# Nanobody design against the Pyrobaculum islandicum tRNA-splicing endonuclease

The surface that this nanobody covered on the tRNA-splicing endonuclease of Pyrobaculum islandicum consisted mostly of strands and loops, with aliphatic side chains interspersed among charged ones. All structures and changes in binding described here came from computation, and none was measured.

Target sequence: MKGVLKGLAVVVEDVEFARKLYKEGFYGRFLGYDKVRREEVDKISAPLILALYEALYLAERGKLKVVSKNGTEVLPEKLIELGREKIKNFDDIYKIYKYFRDLGYVVKSGLKFGALFSVYERGPGIDHAPMVVVFLEPDRGISATDITRGGRLSHSVKKTFTLATVSKQTGEVVLLGFSWAKL

Starting nanobody: DVQLVESGGGLVQAGGSLRLSCAASGFSIRDFLMYWGRQAPGKGREWVSFIYPDGDDTAYASSVKGRFTISRDNAKNTLYLQMNNLKPEDTALYYCAKLDELPYGLRDSWGQGTQVTVSS

Structure prediction before any mutation:
Amino acid sequence: MKGVLKGLAVVVEDVEFARKLYKEGFYGRFLGYDKVRREEVDKISAPLILALYEALYLAERGKLKVVSKNGTEVLPEKLIELGREKIKNFDDIYKIYKYFRDLGYVVKSGLKFGALFSVYERGPGIDHAPMVVVFLEPDRGISATDITRGGRLSHSVKKTFTLATVSKQTGEVVLLGFSWAKL
Amino acid sequence: DVQLVESGGGLVQAGGSLRLSCAASGFSIRDFLMYWGRQAPGKGREWVSFIYPDGDDTAYASSVKGRFTISRDNAKNTLYLQMNNLKPEDTALYYCAKLDELPYGLRDSWGQGTQVTVSS
């Protein structure tokens, strides 16, 4: 059960495997689709495109074999090296990704909210709204702009705006949640 | 600034051929997964074909395999779809897309599309 690495993405061409991954945790995106509800998955015959964090997470847990275009296996250590080369703060961001996934959350891109991740208890199209997670670099202070932007986003989606970082001292994920309070 | 402009659509009789072009600007198509999708009237979008970066490796939806060929000319920064033995069910808006690999996710950039109409 394999995916082909290209750039920062992994392409799963096998339709049945693609459907399985998506049903299990909303991993990836079907090529050509924005969002697919779980009940619609069996109607989709498209490749599944995994982001690097998704592919790495699945590979470390033995659920995905990543190969190069010539069929040579790409081990998780090589995916980590690629991530470190191409993505600023990769290790911390991946720790945050793993934190939510290991707790049973569904973790999707936060791009449409100007954020790092959108985090769901059950999944997109099932939950009313995601938790919106923004990366806070270690030692960076929280600005008034961060708080204002988070407040507006939290109000509009009725979910907690969350700053996430990794403690330099403990290596643990640290979350700071903001919610819109009435009075 | 990223632009994708499709051309080459039109009206064709069943059994005929068309070649679609997608002129890209603001990026080099050799560096990205590029693909064609289509949307028929009253139906959802579906993928048609993609081509891997920096190579000849391609894939096709089962409905078009053996009839359609995706290719690109990196020097002209242009993606192509050769469509042979066209059928009425191939009638759709065909669009060109670029898969962006972002640090924290994936995003598609789309063209406006070109209409292909196959008469019986």

Residues are numbered sequentially along each chain, not by an antibody scheme. In the starting model, binder Tyr35, Trp47 and Phe50 gathered around target Leu31. CDR2 met target Lys6, Val11, Glu13 and Lys69, while CDR3 reached target Leu8, Arg29, Ile49, Ile87 and Leu116. Each round mutated the baseline, meaning the best design up to that point, and was judged against it.

## Round 1: Tyr52Glu + Asp108Glu

Tyr52Glu + Asp108Glu was expected to reduce affinity. Binder Tyr52 had packed against target Lys6 and Val11 and hydrogen-bonded to Glu13, whereas glutamate engaged only Lys6, with a salt bridge. Binder Glu108 kept the bridge to target Arg29 but lay near the like-charged target Asp34. Lost aromatic packing or repulsion may have been responsible, and neither mutation was kept.

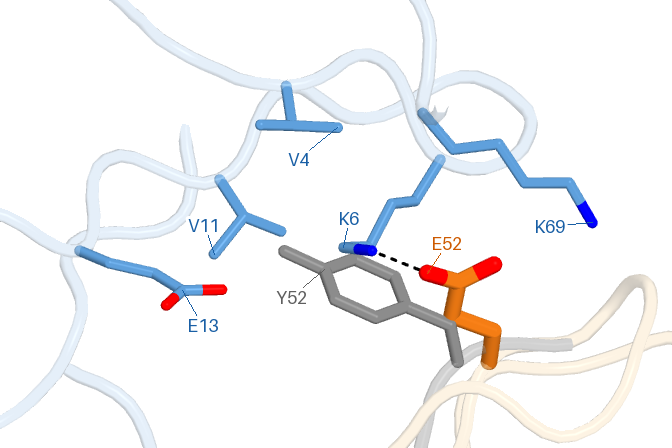
Tyr52Glu, with the old side chain gray, the new one orange, and target residues including Lys6, Val11 and Glu13 blue. Dashes in these pictures mark polar contacts in a single prediction; the text counts only contacts that most of the models share.

## Round 2: Asp54Ala + Pro103Met

Asp54Ala + Pro103Met ranked far lower and was dropped. The backbone of binder Asp54 had bonded to target Lys69, and binder Pro103 had rested on target Ile87. The mutant could not be placed reliably, leaving its contacts unknown. Removing proline may have loosened CDR3.

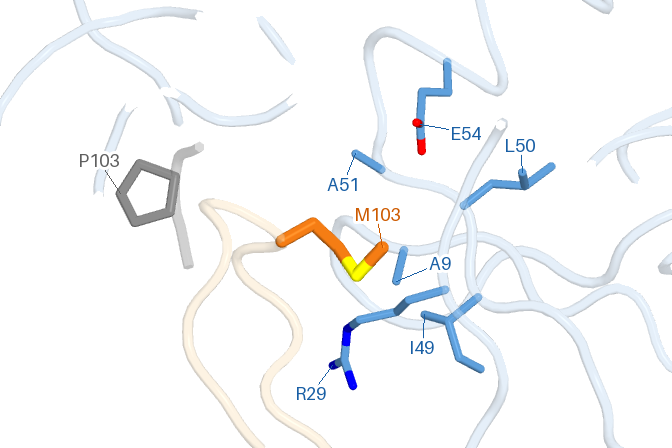
Pro103Met, with the old binder superposed on the new pose, and target Arg29, Ile49 and Ala51.

## Round 3: Gly105Asp + Leu106Phe

With Gly105Asp + Leu106Phe, the modelled interface improved. In CDR3, Gly105 had only grazed the target, whereas aspartate hydrogen-bonded to target Ser109. Binder Phe106 kept leucine's contacts with target Ile49 and Ala51 and added Ala9 and Leu50, suggesting that a ring covered this hydrophobic patch more fully. Binder Tyr104 also gained target Tyr53. The pair entered the baseline with their separate effects unknown.

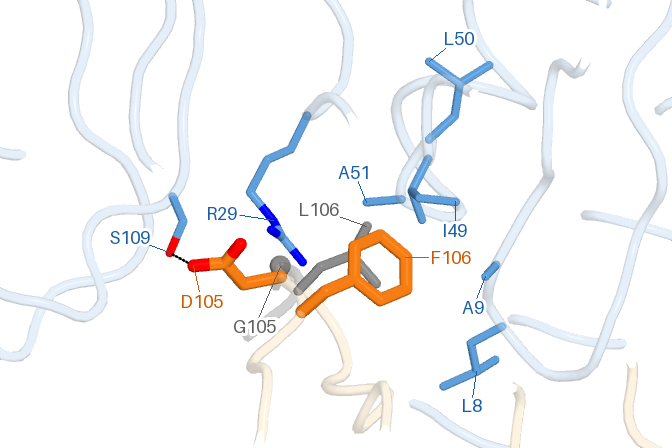
Gly105Asp and Leu106Phe with target Ala9, Ile49, Leu50, Ala51 and Ser109.

## Round 4: Glu101Gln + Phe106Leu

Glu101Gln + Phe106Leu was expected to hurt. Binder Gln101 preserved the hydrogen bond to the backbone of target Leu8, but its packing shifted from target Gly7 and Leu8 to Ala9. Binder Leu106 lost target Ala9 and picked up Arg29. New salt bridges from binder Asp56 to target Lys6 and Lys69 apparently did not compensate, and the baseline stood.

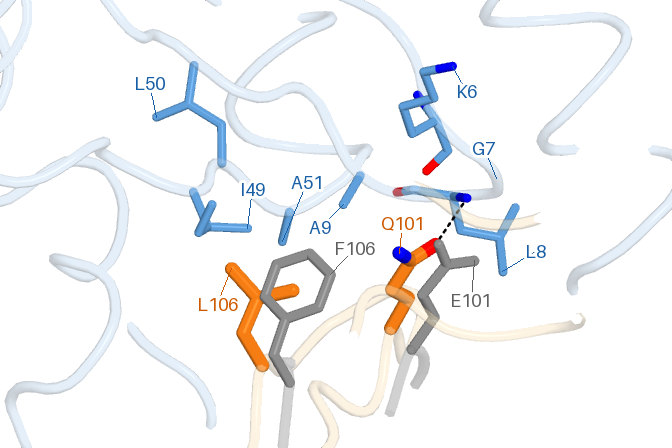
Glu101Gln and Phe106Leu with target Gly7, Leu8, Ala9 and Ile49.

## Round 5: Tyr52Leu + Asp105Tyr

The Tyr52Leu + Asp105Tyr variant was expected to be a weaker binder and was set aside. Binder Leu52 touched only target Lys6, lacking the hydroxyl that had bonded to Glu13. Binder Tyr105 spread over target Ala51, Lys108, Ser109 and Phe117, trading the Ser109 hydrogen bond for one to the Lys108 backbone. Binder Glu101 also lost its bond to target Leu8, so the bulky ring may have displaced CDR3.

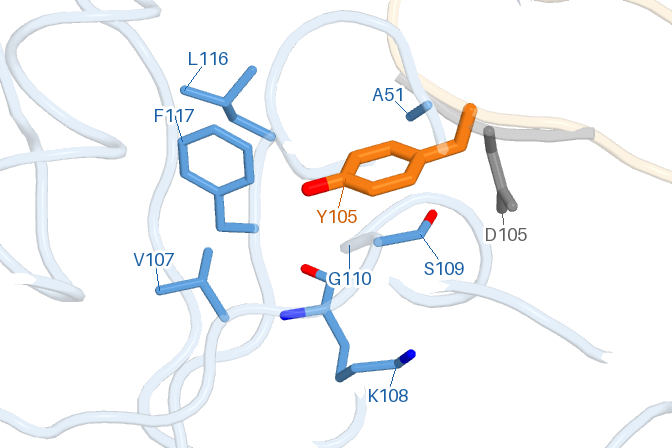
Asp105Tyr with target Ala51, Lys108, Ser109 and Phe117.

## Round 6: Tyr35Met + Glu101Trp

Tyr35Met + Glu101Trp was expected to reduce affinity sharply. Binder Tyr35 had covered target Leu31 and Gly32, and binder Glu101 had held the target's Gly7–Leu8 loop. Tryptophan may have been too large there, or the tyrosine ring may have been needed, but no dependable pose emerged to distinguish these explanations. Both mutations were discarded.

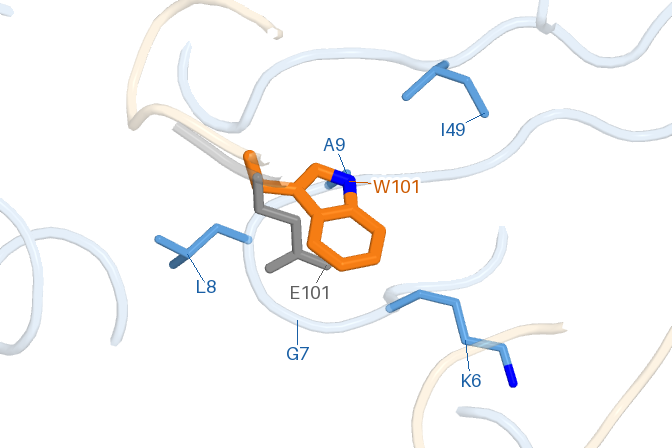
Glu101Trp with target Gly7, Leu8, Ala9 and Ile49.

## Round 7: Asp54Ile + Asp105His

Asp54Ile + Asp105His ranked lower, though with some doubt, and was not adopted. Binder Ile54 gave up aspartate's salt bridge to target Lys6 and its backbone bond to Lys69. Binder His105 still bonded to target Ser109 and added Leu111, but binder Glu101 lost its packing against target Gly7 and Leu8.

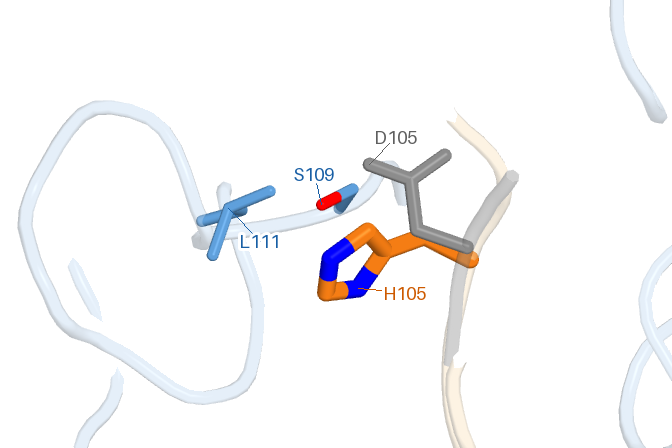
Asp105His with target Ser109 and Leu111.

## Round 8: Arg30Glu + Phe50Asn

Arg30Glu + Phe50Asn was expected to enhance affinity, and both were carried forward. Binder position 30 made no lasting contact in either form. Binder Phe50 had touched target Val11, Glu13, Leu31 and Pro47, of which asparagine kept only Leu31. However, binder Asp57 gained a salt bridge to target Lys6, and binder Trp47 and Leu99 gained target Ser45 and Leu31, respectively. The smaller side chain may have let its neighbours settle, although the charge reversal could also have contributed.

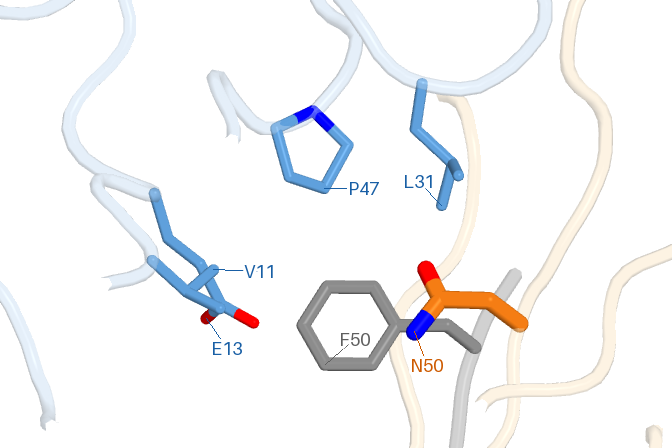
Phe50Asn with target Val11, Glu13, Leu31 and Pro47.

## Round 9: Asp105Gly + Phe106Leu

The modelled interface deteriorated under Asp105Gly + Phe106Leu, which restored the original CDR3. Binder Gly105 lost the hydrogen bond to target Ser109. Binder Leu106 gained a backbone bond to target Arg29 but packed against Ile49 alone. This agreed with round 3, and the baseline retained Asp105 and Phe106.

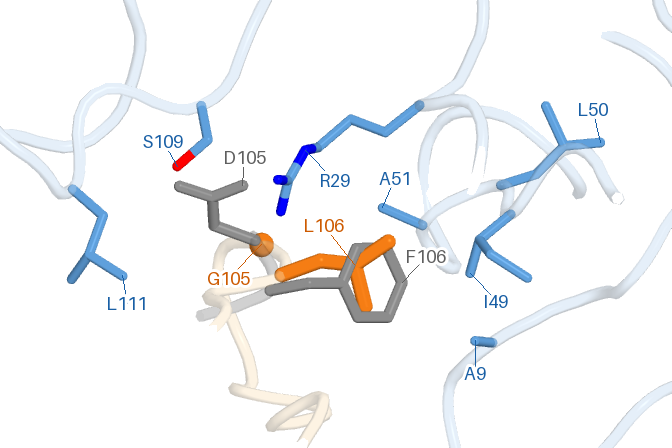
Asp105Gly and Phe106Leu with target Ala9, Arg29, Ile49 and Ser109.

## Round 10: Asp56Gly + Arg107Ile

Asp56Gly + Arg107Ile ranked about level with the baseline and did not replace it. Neither old residue had a stable contact. Binder Ile107 found a hydrophobic partner in target Leu111, but binder Asp105 lost that same contact and binder Asp57 lost its bridge to target Lys6, so gains and losses may have cancelled.

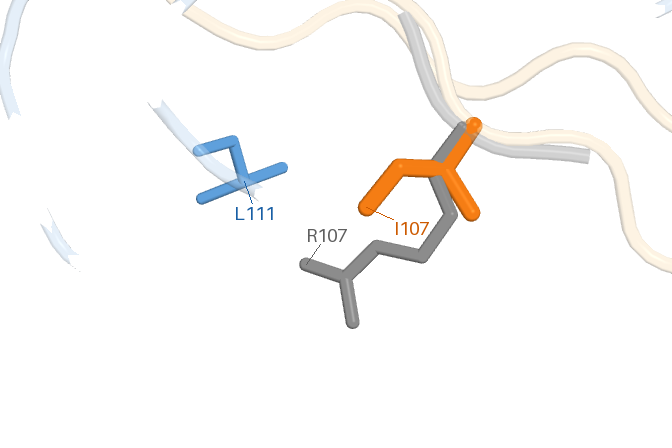
Arg107Ile with target Leu111.

## Round 11: Pro53Ser + Asp56Gly + Asp100Glu

Pro53Ser + Asp56Gly + Asp100Glu was expected to help slightly, and all three joined the baseline. None of these binder positions touched the target consistently before or after, and binder Asp54 lost its backbone bond to target Lys69. The contacts did not explain the small gain.

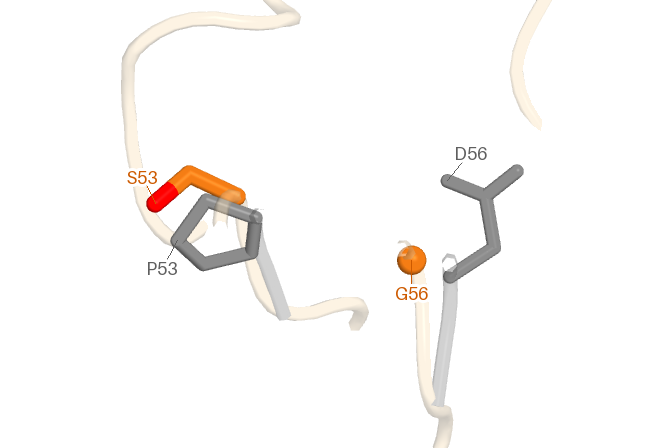
Pro53Ser and Asp56Gly, with no target residue near enough to be drawn.

## Round 12: Asp57Ala + Glu101Leu

Asp57Ala + Glu101Leu left predicted affinity essentially unchanged, and the baseline stayed. Binder Ala57 lost the salt bridge to target Lys6. Binder Leu101 exchanged the hydrogen bond to target Leu8 for broader packing across Gly7, Leu8 and Ala9. Neither polar contact appeared indispensable, at least with this packing in place.

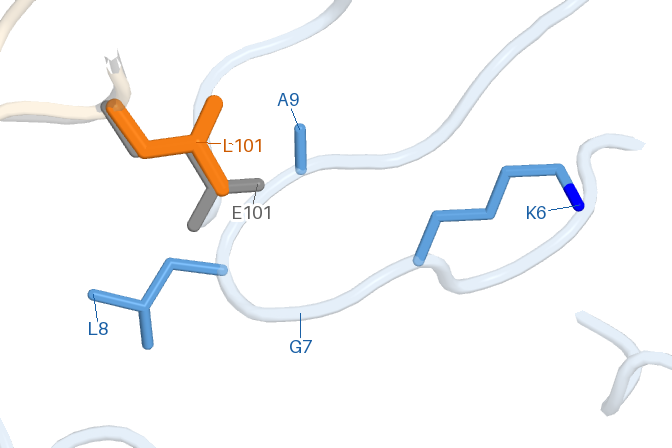
Glu101Leu with target Lys6, Gly7, Leu8 and Ala9.

## Round 13: Asn50Ile + Pro103Arg

Asn50Ile + Pro103Arg was expected to give a much weaker binder and was rejected. Binder Ile50 touched target Leu31, as asparagine had. Binder Arg103 left target Ile87 for Lys88 and bonded to its backbone, while binder Leu33, Trp47 and Leu99 each lost some packing. As in round 2, proline's hold on the shape of CDR3 may have mattered, but neither round isolated it.

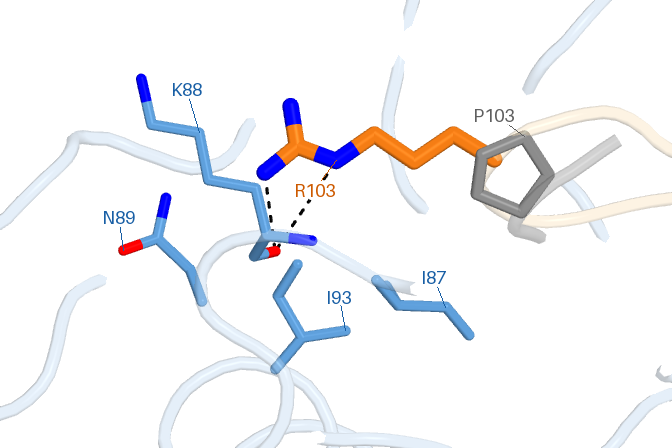
Pro103Arg with target Ile87, Lys88, Asn89 and Ile93.

## Round 14: Asn50Phe + Ser53Asp + Asp105Gly

Asn50Phe + Ser53Asp + Asp105Gly ranked lower. Binder Phe50 regained target Val11, Glu13 and Pro47, and binder Asp53 formed a salt bridge with target Lys69. Against that, binder Tyr52 lost target Val11 and Glu13, binder Asp57 approached the like-charged Glu13, and binder Gly105 gave up the bond to target Ser109. These costs presumably dominated, and nothing was carried forward.

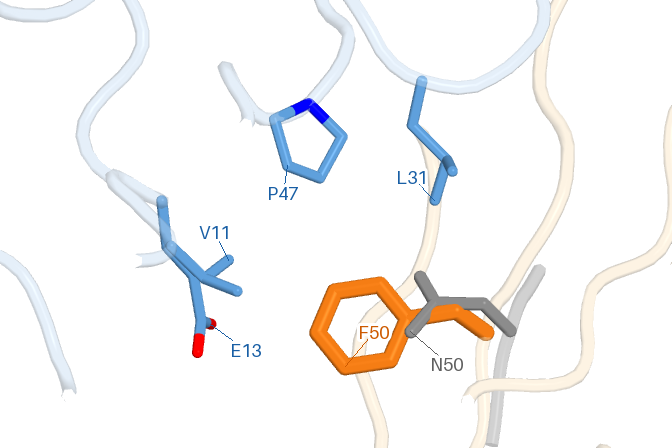
Asn50Phe with target Val11, Glu13, Leu31 and Pro47.

## Round 15: Glu30Arg + Asn50Phe + Asp105Gly

Glu30Arg + Asn50Phe + Asp105Gly, which restored three starting residues, was expected to hurt. Binder Arg30 found no stable partner, and Phe50 again packed more widely. Binder Gly105 lost the bond to target Ser109, and the links from binder Asp57 to target Lys6 and from binder Glu101 to the target Leu8 backbone also broke. The extra packing seemed insufficient to offset this, and the baseline held.

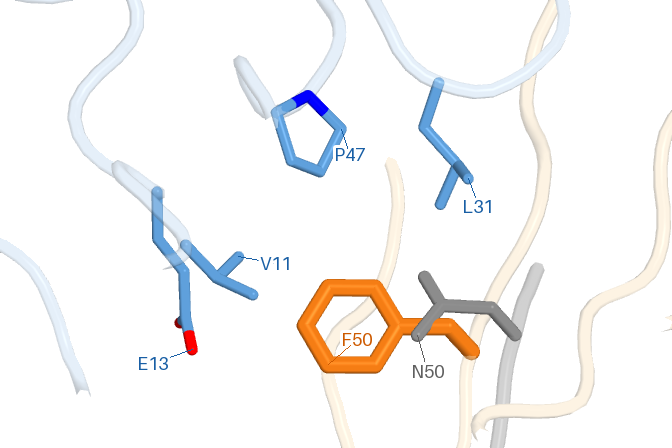
Asn50Phe beside target Val11, Glu13, Leu31 and Pro47.

## Round 16: Leu33Met + Leu99Val

Leu33Met + Leu99Val was expected to make little difference and was not retained. Binder Met33 took over leucine's contact with target Leu31. The shorter binder Val99 no longer reached target Ile49, and binder Asp57 lost its bridge to target Lys6, suggesting that neither contact was critical.

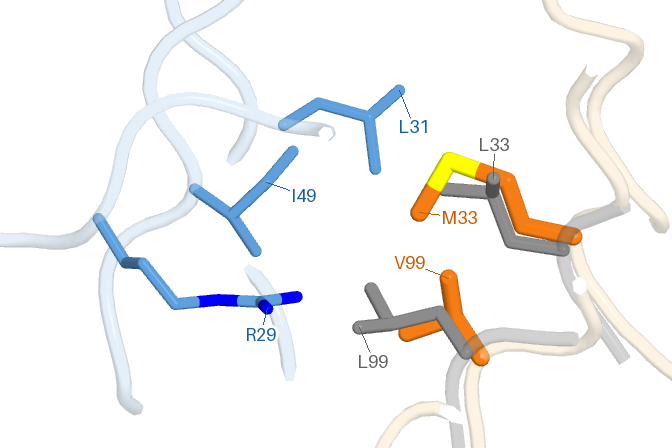
Leu33Met and Leu99Val with target Arg29, Leu31 and Ile49.

## Round 17: Asp54Tyr + Ala59Tyr + Glu101Ile

With Asp54Tyr + Ala59Tyr + Glu101Ile, the modelled interface deteriorated, so the baseline remained. Binder position 54 still only brushed the target, while binder Tyr59 gained packing against target Glu13. Binder Ile101 touched target Leu8 and Ala9 without the former hydrogen bond. Binder Tyr104 lost target Ile87 and its bond to the Lys88 backbone, a possible cost that could not be traced to one mutation.

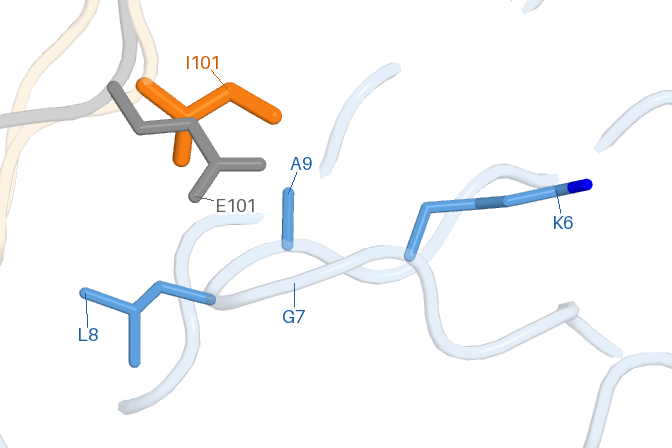
Glu101Ile with target Lys6, Gly7, Leu8 and Ala9.

## The final design

The best design came from round 11 and ranked far higher than the start. It carried Arg30Glu + Phe50Asn + Pro53Ser + Asp56Gly + Asp100Glu + Gly105Asp + Leu106Phe.

Final nanobody: DVQLVESGGGLVQAGGSLRLSCAASGFSIEDFLMYWGRQAPGKGREWVSNIYSDGGDTAYASSVKGRFTISRDNAKNTLYLQMNNLKPEDTALYYCAKLEELPYDFRDSWGQGTQVTVSS

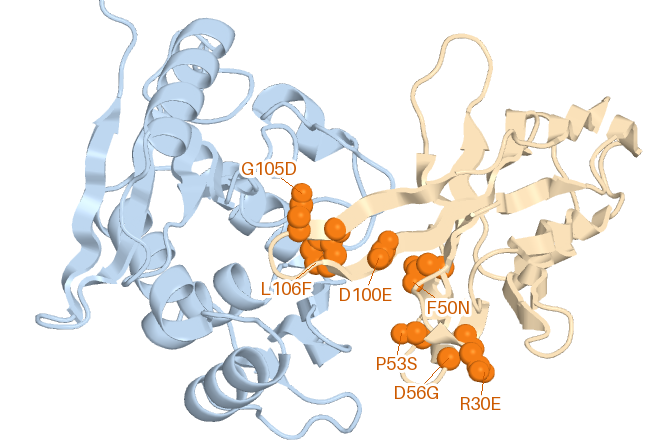
The final complex, with the target pale blue, the binder pale orange and side chains that differ from the start as orange spheres.

## What the predictions favored

CDR3 carried much of the final, confidently modelled interface. The best-supported preference was for a pair: aromatic Phe106 over target Ala9, Ile49, Leu50 and Ala51, and short, polar Asp105 bonded to target Ser109. Beside them, binder Pro103 met target Ile87, binder Tyr104 lay against target Tyr53, Ile87, Ile93 and Leu116, and binder Asp108 paired with target Arg29.

Around target Leu31, the favored design kept hydrophobic binder Leu33, Tyr35 and Trp47, with a small polar Asn50 that arrived together with Glu30. Binder Tyr52 supplied a ring for target Lys6 and Val11 and a hydroxyl for Glu13. Binder Trp47 and Tyr104 were never mutated, so their importance rested on contacts alone. Binder Met33, Ala57, Val99, Leu101 and Ile107 were tolerated in the combinations tried.

Every round combined mutations, so the cautions are inferences. The predictions argued most strongly against replacing binder Pro103 or pairing Met35 with Trp101. They also disfavored variants that gave up binder Tyr52, Asp105 or Phe106, even when those variants gained salt bridges or wider packing.